Mutating an antibody Fv against a CopC domain-containing protein

The starting design is an antibody Fv modelled against a CopC domain-containing protein from Pseudomonadota, with both chains lying across the target's strands and neighbouring loops.

Target sequence: MPTNRTLLTISAVAAALLAGTAAQAHSKLVASTPAANATVAAPARLELRYDEKLSPKSRVELFMTAAPGKAAGSPMPIGVATTLGGDARTLITKPQKPLARGSYLIAWHAIATDGDRTDGTVRFVVR

Starting design: VH: QVQLVQSGAEMKKPGASVKVSCKASGYTSTRYSIHWVRQAPGQGLEWMGWISMYNGKTNYAQKFQDWVTMTRDTSINTAYMELRLRSDDTAVYYCARGQLGQQLPFWHDWGQGTLVTVSS VL: DIQMTQSPSFLSASVGDRVTITCRASQGIDLELAWYQQKPGKAPKLLIYAAFLRGRGVPSRFGGSGSGTEFTLTISSLQPEDFATYYCQQGYSTPITFGPGTKVEIK

Computed backbone of the complex, before any changes:
């Protein structure tokens, strides 16, 4: 049984779906798909869920940071489209092309409805 | 827009303590951390630690563990750094706003700095 | 503790020049590297985080690259307002540590 599951957070779903570790207690980013540092099959979409409602001005960027089996190099921007989910708390990001194998970084820029801005990253690997 | 406003300059003797304040304005949430970074005259930057404005948890650099106390007052969105001073503690002390849930400290928002001068 | 070094310690360049500053970590820190600009009497200003992401409102002439132990800040066309000291900072592990700084003067 997952307990405030670092495994769940890391592999498929961020621990923040289950809330409550000291490192992520009441953080703005609650969950990500892929989970931070997960190795996954190429996802058709990325999901970032927050503990507050967001402005539609929130943005997500995606970069390939390393080809398979290579050290990180010059990051390559990946074309994406982002929409705000029906709960106004989830940023849904779809790559414009299927993701190749490699290492990736999500750069997220959340804007709350009161205008407060936070930035962060989520890293994952596509196998 | 977040502003971090620090208390004014202090002149102290070795053995005294100083308590520097850092007030966040234009912002009412406590979902952030405050990091403290100092800079001795003509020197580089030295991280001292952080405090969660949300739950008051602290993390001190080991060098400062027995010398610094970080506290906060959420009713006025203010963090405090109290340091028991030695003769080599003359520096500008900065606060910087960090994000909770991530230990990647990159700080968009900094206070203006507080000069603490220690002289015998 | 992770030791951070920078080179050069000091440089002088003309407006319009391409400037490159290097930062080295004593162990691998992945992409957990930030760059700050500091002008005399002012707080540091974030330029780059995650080794390559520009901070808010940072002009596009500032670029970051590198991973692991070696990182570079580039100013593609130096402007008069870029006179400052530049610091790298690792965020990989506590204690958070900074490079010693690179002072850039305009000729």
């Amino acid at each position: 049984m997952p307990t405030n599951r670092t495994l769940l957070t890391i592999s498929a779903v961020a621990a923040a779906l289950l809330a409550g570790t000291a490192a992520q207690a009441h953080s703005k980013l609650v969950a990500s798909t892929p989970a931070a540092n997960a190795t996954v099959a190429a996802p058709a979409r990325l999901e970032l869920r927050y503990d507050e409602k967001l402005s539609p001005k929130s943005r997500v960027e995606l970069f390939m940071t390393a080809a398979p089996g290579k050290a990180a190099g010059s990051p390559m921007p990946i074309g994406v489209a982002t929409t705000l989910g029906g709960d106004a708390r989830t940023l849904i990001t779809k790559p414009q092309k299927p993701l190749a194998r490699g290492s990736y970084l999500i750069a997220w820029h959340a804007i709350a409805t009161d205008g407060d801005r936070t930035d962060g990253t989520v890293r994952f690997v596509v196998r | 827009q977040v502003q971090l406003v620090q208390s004014g300059a202090e002149m102290k003797k070795p053995g005294a303590s100083v308590k520097v304040s850092c007030k966040a304005s234009g912002y009412t949430s406590t979902r952030y951390s405050i990091h403290w970074v100092r800079q001795a005259p003509g020197q580089g930057l030295e991280w001292m630690g952080w405090i969660s404005m949300y739950n008051g948890k602290t993390n001190y650099a080991q060098k400062f563990q027995d010398w610094v106390t970080m506290t906060r007052d959420t009713s006025i969105n203010t963090a405090y750094m109290e340091l028991r001073l030695r003769s080599d503690d003359t520096a500008v002390y900065y606060c910087a706003r960090g994000q909770l849930g991530q230990q990647l400290p990159f700080w968009h928002d900094w206070g203006q700095g507080t000069l603490v001068t220690v002289s015998s | 503790d992770i030791q951070m070094t920078q080179s050069p310690s000091f440089l002088s360049a003309s407006v319009g020049d391409r400037v490159t500053i290097t930062c080295r970590a004593s162990q691998g820190i992945d992409l957990e590297l930030a760059w700050y600009q500091q002008k005399p009497g002012k707080a540091p200003k974030l330029l780059i985080y995650a080794a390559f992401l520009r901070g808010r409102g940072v002009p596009s002439r500032f670029g970051g690259s590198g991973s692991g132990t070696e990182f570079t800040l580039t100013i593609s066309s130096l402007q008069p307002e870029d006179f400052a000291t530049y610091y790298c900072q690792q965020g990989y592990s506590t204690p958070i540590t900074f490079g010693p700084g690179t002072k850039v003067e305009i000729k």

Nothing here is measured at the bench: every structure is computed, and every effect is judged from the predicted interface. Numbering runs sequentially along each chain, not by an antibody scheme.

Light-chain F52 and L53 cover a hydrophobic patch around target F63, L105 and A107, while light-chain D30 and R56 form salt bridges with target R123 and D119, respectively. Heavy-chain Y27 and R97 hold target D116, and heavy-chain Q99, F106 and H108 gather around target T118 and D119. Heavy-chain R31 pairs with target D51 and E52, and heavy-chain Y54 hydrogen-bonds to target H26. Each round mutates the baseline, meaning the best design so far.

Round 1. If heavy-chain L100D + light-chain R56S is tested, it should come out behind the baseline. The leucine has no steady contact, and the aspartate only grazes target K28. Serine gives up the arginine's salt bridge to target D119 and its packing against R117, and in the shifted pose heavy-chain H108 also loses its bond to target D119. Stripping partners from that acid is a likely cost, and the baseline stays.

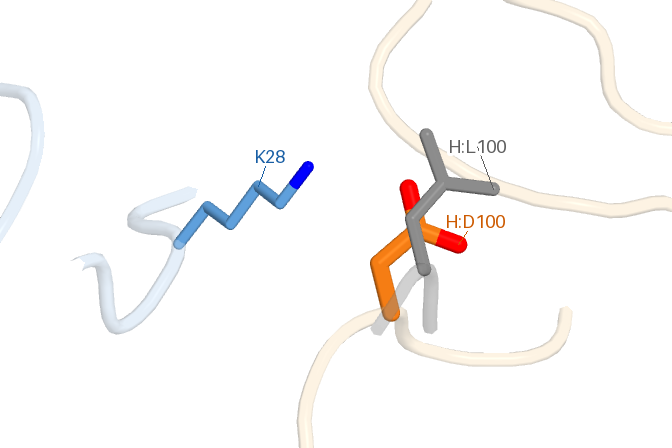
Heavy-chain L100D near target K28, with the old binder laid onto the new pose, the old side chain gray, the new one orange and the target blue. The close-ups each come from a single predicted structure, whose polar contacts are dashed; the text goes by what most predictions agree on, which may be fewer bonds.

Round 2. Introduce heavy-chain R97Q + light-chain L53I and what you get is no clear shift in predicted binding. Glutamine trades the salt bridge with target D116 for a hydrogen bond to target H26, and heavy-chain Y27 lets go of target D116 too. Isoleucine rests on target F63 and A107 as leucine does. Gains may offset losses, and neither mutation is kept.

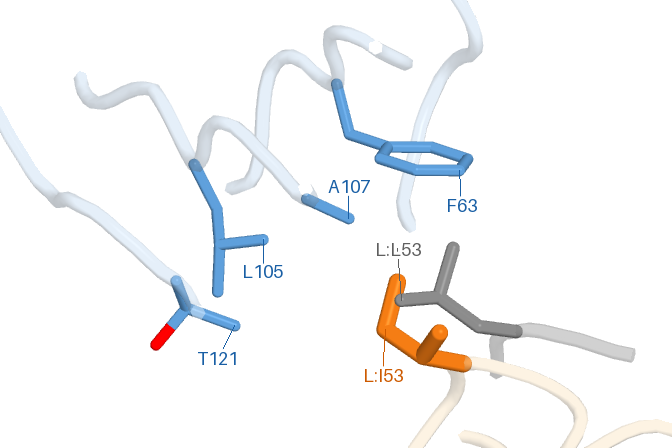
Light-chain L53I with target F63, L105, A107 and T121.

Round 3. Relative to the baseline, light-chain D30W + A50N seems, in the model, to disfavor complex formation. Tryptophan lies against target L105 and R123 but cannot replace the aspartate's salt bridge to that arginine. Light-chain position 50 only brushes target T121 either way. The lost charge pair, along with lost heavy-chain contacts to target D119, probably outweighs the added packing, and both mutations are dropped.

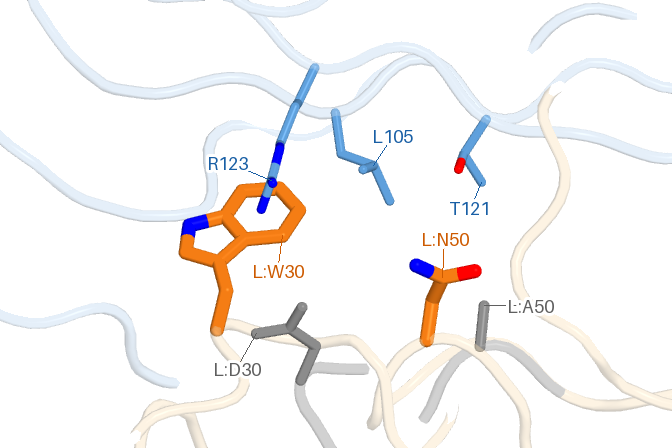
Light-chain D30W + A50N with target L105, T121 and R123.

Round 4. If heavy-chain Y54W + light-chain L53F is tested, it should land far behind the baseline. The variant cannot be placed reliably, so there are no new contacts to read. The mutations remove a tyrosine that hydrogen-bonds to target H26 and enlarge a leucine seated on target F63 and A107. Either could be responsible, and neither is kept.

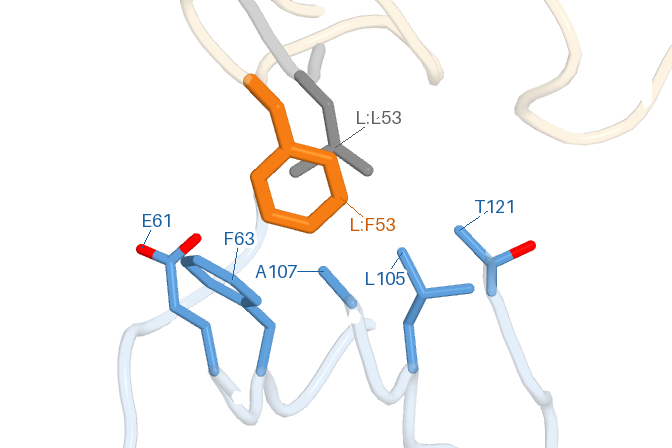
Light-chain L53F with target E61, F63, L105, A107 and T121.

Round 5. Introduce heavy-chain G101V + Q102N and the prediction is an improvement in binding. The glutamine only skims target D119 and G120, whereas the shorter asparagine hydrogen-bonds to the backbone of target S27 and L29 and leans on target W108. Valine, like the glycine before it, makes little contact. As the pose shifts, heavy-chain L104 replaces F106 against target D119. The backbone bonds are a plausible cause, though the pair is not separated, and both mutations enter the baseline.

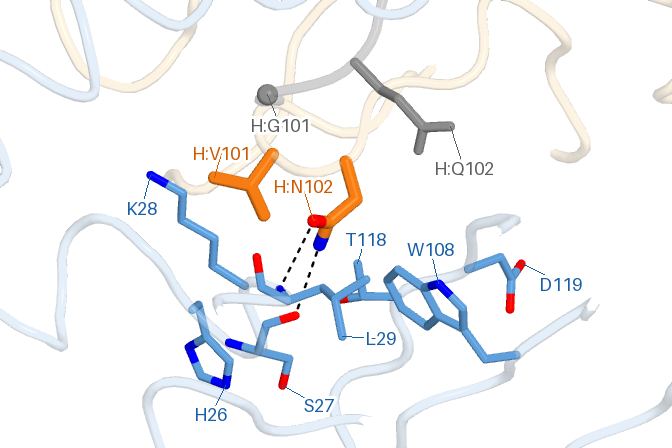
Heavy-chain G101V + Q102N with target H26, S27, L29 and W108, the old binder laid onto the new pose.

Round 6. Relative to the new baseline, light-chain L53F + S93F is predicted to strongly disfavor complex formation. No trustworthy pose emerges, and the pair is discarded. The serine has no steady contact to lose, while the leucine sits on target F63 and A107. A second collapse involving light-chain L53F suggests that this site has trouble accommodating a ring.

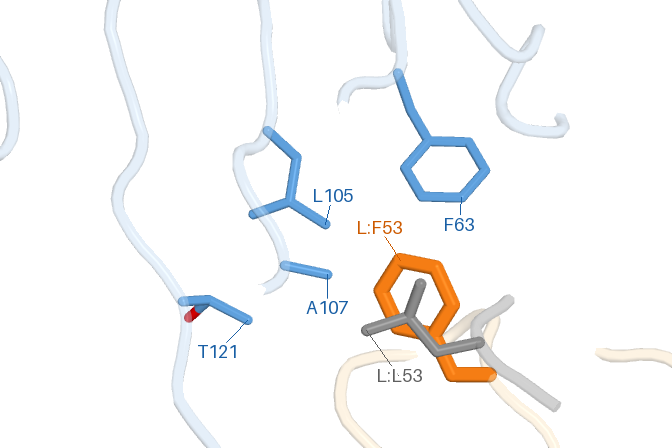
Light-chain L53F with target F63, L105, A107 and T121.

Round 7. If light-chain L31I + Y49W is tested, it should come out ahead of the baseline. Isoleucine preserves the leucine's contact with target R123. The framework tyrosine hardly reaches target H109, but tryptophan spreads over target D119, G120 and T121. Glycine leaves a strand's surface open, which may suit a broad, flat indole. The mutations are not tested apart, and both are carried forward.

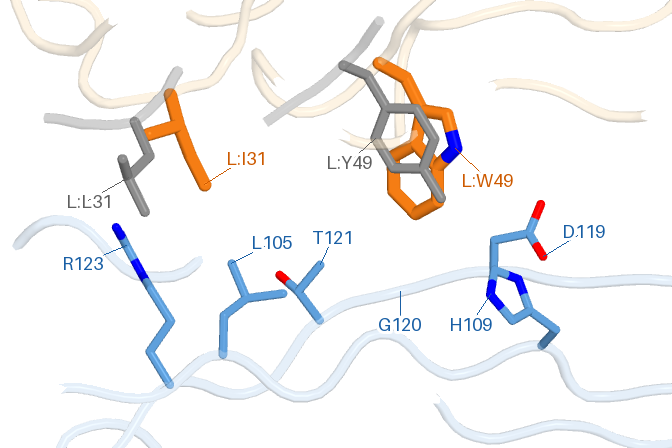
Light-chain L31I + Y49W with target H109, D119, G120, T121 and R123.

Round 8. Introduce heavy-chain H108K + light-chain L53I and expected binding stays about where it is. Lysine turns the histidine's hydrogen bond with target D119 into a salt bridge, while isoleucine keeps target A107 but loses F63. The effects may cancel, or both may be small. The baseline is unchanged.

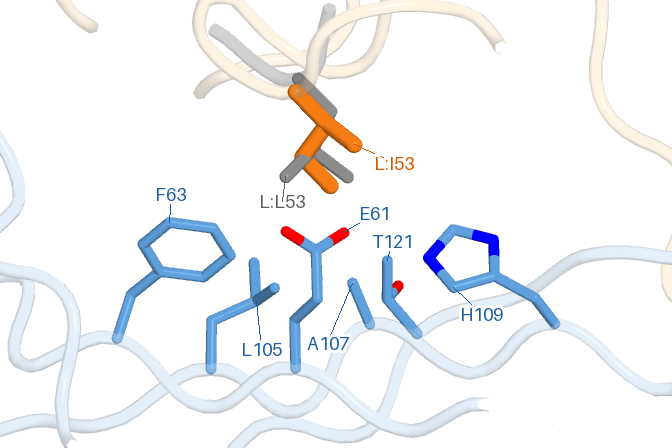
Light-chain L53I with target F63, L105, A107 and H109.

Round 9. Relative to the baseline, heavy-chain Q103E + light-chain L53F seems to disfavor the modelled complex heavily. Again no dependable pose forms, and the pair is dropped. The glutamine has no steady contact, whereas the leucine still rests on target F63 and A107. Light-chain L53F has now fared badly beside three different partners, making it the likely cause.

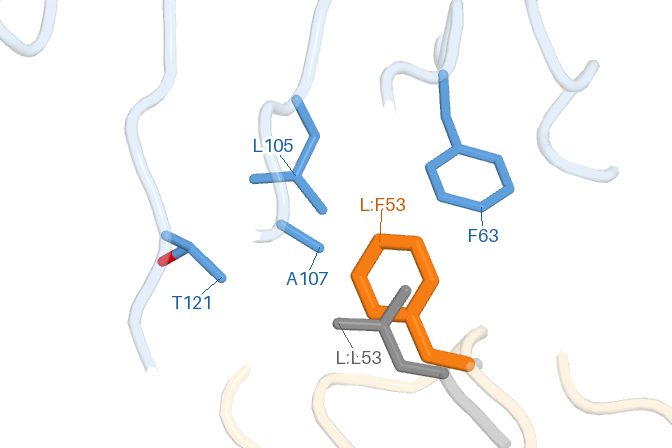
Light-chain L53F beside target F63, L105, A107 and T121.

Round 10. If heavy-chain Y54T + light-chain L53W is tested, it should fall far behind the baseline. The tyrosine now lies against target A23 and the leucine against target F63 and A107, but the variant's placement is too uncertain to give contacts. Tryptophan extends the pattern of poorly tolerated aromatics at light-chain position 53, although threonine may contribute. Neither is kept.

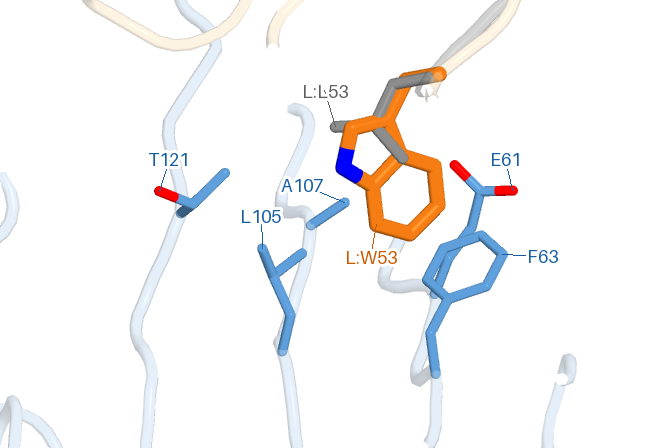
Light-chain L53W with target F63, L105 and A107, the variant laid onto the earlier design's pose.

Round 11. Introduce heavy-chain V101G + F106G and what you get is a gain in predicted binding. Restoring glycine removes the packing that valine has by now acquired on target A25 and K28, and heavy-chain position 106 has no steady contact before or after. Heavy-chain R31 moves from target H26 to K28 and gains a salt bridge with target D51. Contacts at the mutated sites do not explain the result, though a more flexible CDR-H3 may let the Fv settle better. This becomes the baseline.

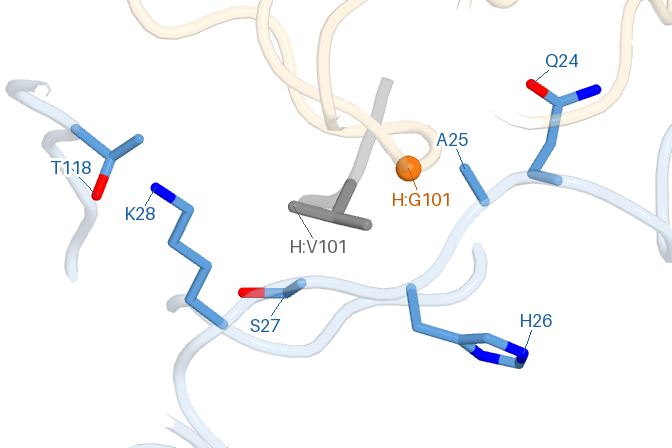
Heavy-chain V101G with target A25, H26, S27 and K28.

Round 12. Relative to that baseline, heavy-chain N59Y + light-chain D30V is computed to disfavor complex formation. Heavy-chain position 59 has no steady contact in either form. Valine loses the aspartate's salt bridge and scarcely reaches target R123. As in round 3, an uncharged replacement appears to serve that arginine poorly, and the baseline stands.

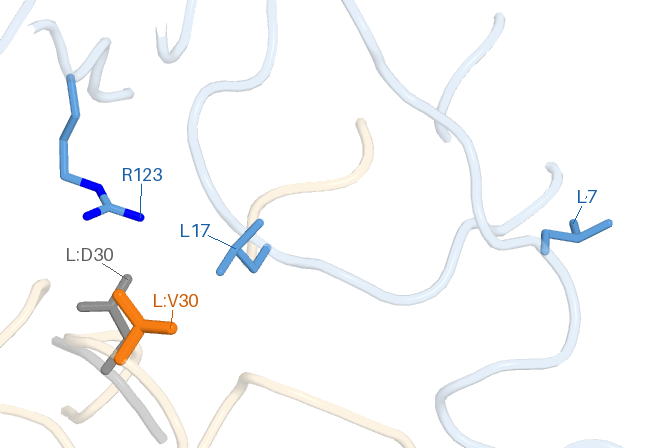
Light-chain D30V with target L7, L17 and R123.

Round 13. If heavy-chain G26N + L100V is tested, it should trail the baseline. Neither glycine nor asparagine holds a contact, and valine meets target H26 as leucine does. The pose shifts, but the contacts do not explain the decline. Both mutations are set aside.

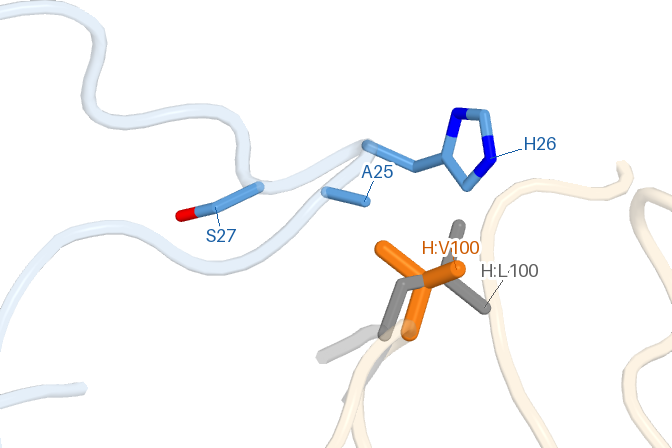
Heavy-chain L100V with target A25, H26 and S27.

Round 14. Introduce heavy-chain N102L + light-chain R56K and the result is a large decline in predicted binding. The asparagine by now only grazes target L18, T21 and Q24, and leucine is equally loose near target A16, L17 and A19. Lysine keeps a positive charge close to target R117 but loses the arginine's packing there. Repulsion without compensating contact may hurt, as may a reshaped CDR-H3, and the pair is dropped.

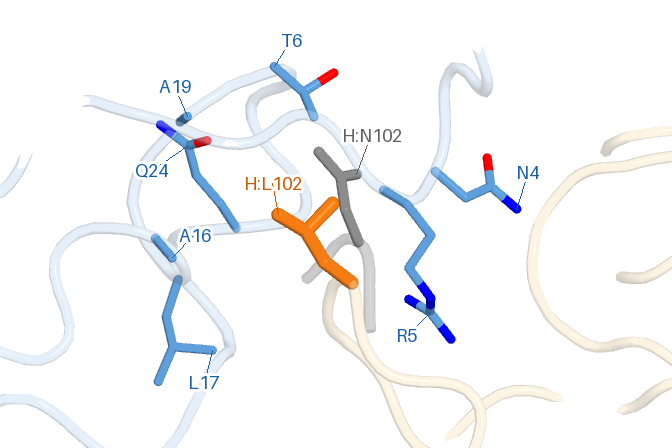
Heavy-chain N102L with target A16, L17, A19 and Q24.

Round 15. Relative to the baseline, heavy-chain N55L + R97S seems, in the model, to sharply disfavor complex formation. Leucine adds only a glancing touch on target Q24. Serine loses the arginine's salt bridge to target D116, and heavy-chain Y27 slips off the same residue. That loss probably matters, but round 2 absorbs a similar one, perhaps because glutamine finds another partner while serine finds none. The baseline holds.

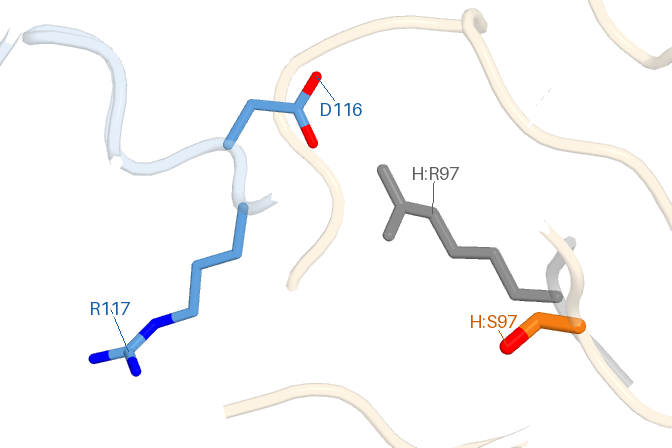
Heavy-chain R97S with target D116 and R117.

Round 16. If heavy-chain Q99W + light-chain Y92F is tested, it should come out behind the baseline. Tryptophan stays on target T118 but loses the glutamine's packing and backbone hydrogen bond at target D119. Light-chain position 92 has no steady contact either way. The missing bond to the strand is the likelier cost, and neither mutation is kept.

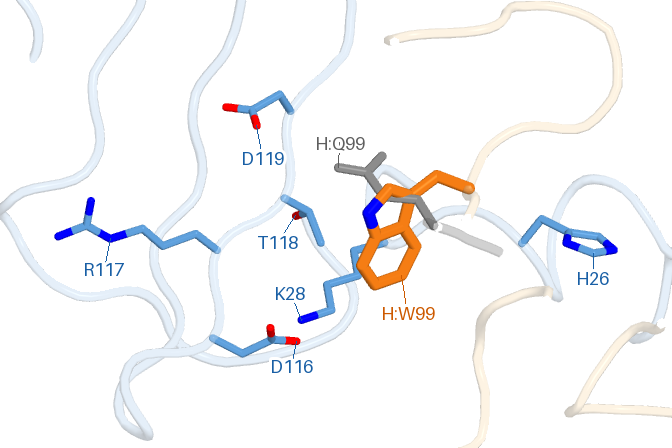
Heavy-chain Q99W with target D116, R117, T118 and D119.

The best design is the one from round 11, carrying heavy-chain Q102N + F106G and light-chain L31I + Y49W, with heavy-chain position 101 back to glycine. It is predicted to bind far better than the start, and its interface is modelled with confidence.

Final design: VH: QVQLVQSGAEMKKPGASVKVSCKASGYTSTRYSIHWVRQAPGQGLEWMGWISMYNGKTNYAQKFQDWVTMTRDTSINTAYMELRLRSDDTAVYYCARGQLGNQLPGWHDWGQGTLVTVSS VL: DIQMTQSPSFLSASVGDRVTITCRASQGIDIELAWYQQKPGKAPKLLIWAAFLRGRGVPSRFGGSGSGTEFTLTISSLQPEDFATYYCQQGYSTPITFGPGTKVEIK

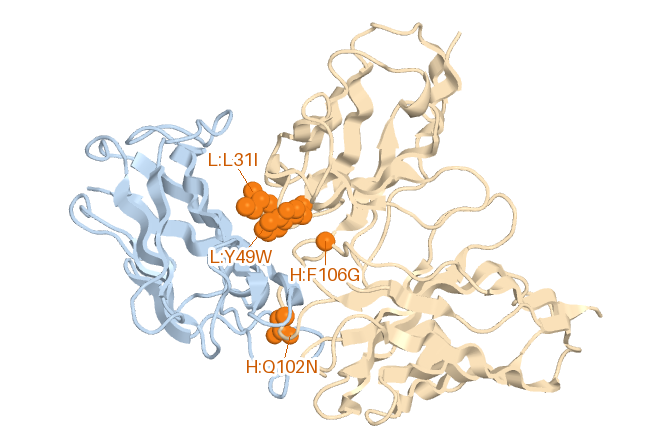
The whole final complex, with the target pale blue, the binder pale orange and side chains that differ from the start as orange spheres.

The predictions favor a binder that covers the target strand from D116 to R123 with a complementary charge at each end: heavy-chain R97, beside Y27, at target D116, and light-chain D30 at target R123. Between them they favor a hydrogen-bonding amide at heavy-chain position 99 and a broad aromatic at light-chain position 49, tested only together with light-chain I31. Heavy-chain R31 pairs with target D51, and arginine at light-chain position 56 appears preferable to serine or lysine against target R117. In CDR-H3, the favored combination is L100 on target H26, N102, and glycines at 101 and 106.

The target patch of F63, L105 and A107 suits light-chain F52 next to a medium aliphatic residue, leucine or isoleucine, at position 53. An aromatic at that position is the clearest thing to avoid, followed by removing the acid at light-chain position 30 or giving up the salt bridge to target D116 with nothing in return.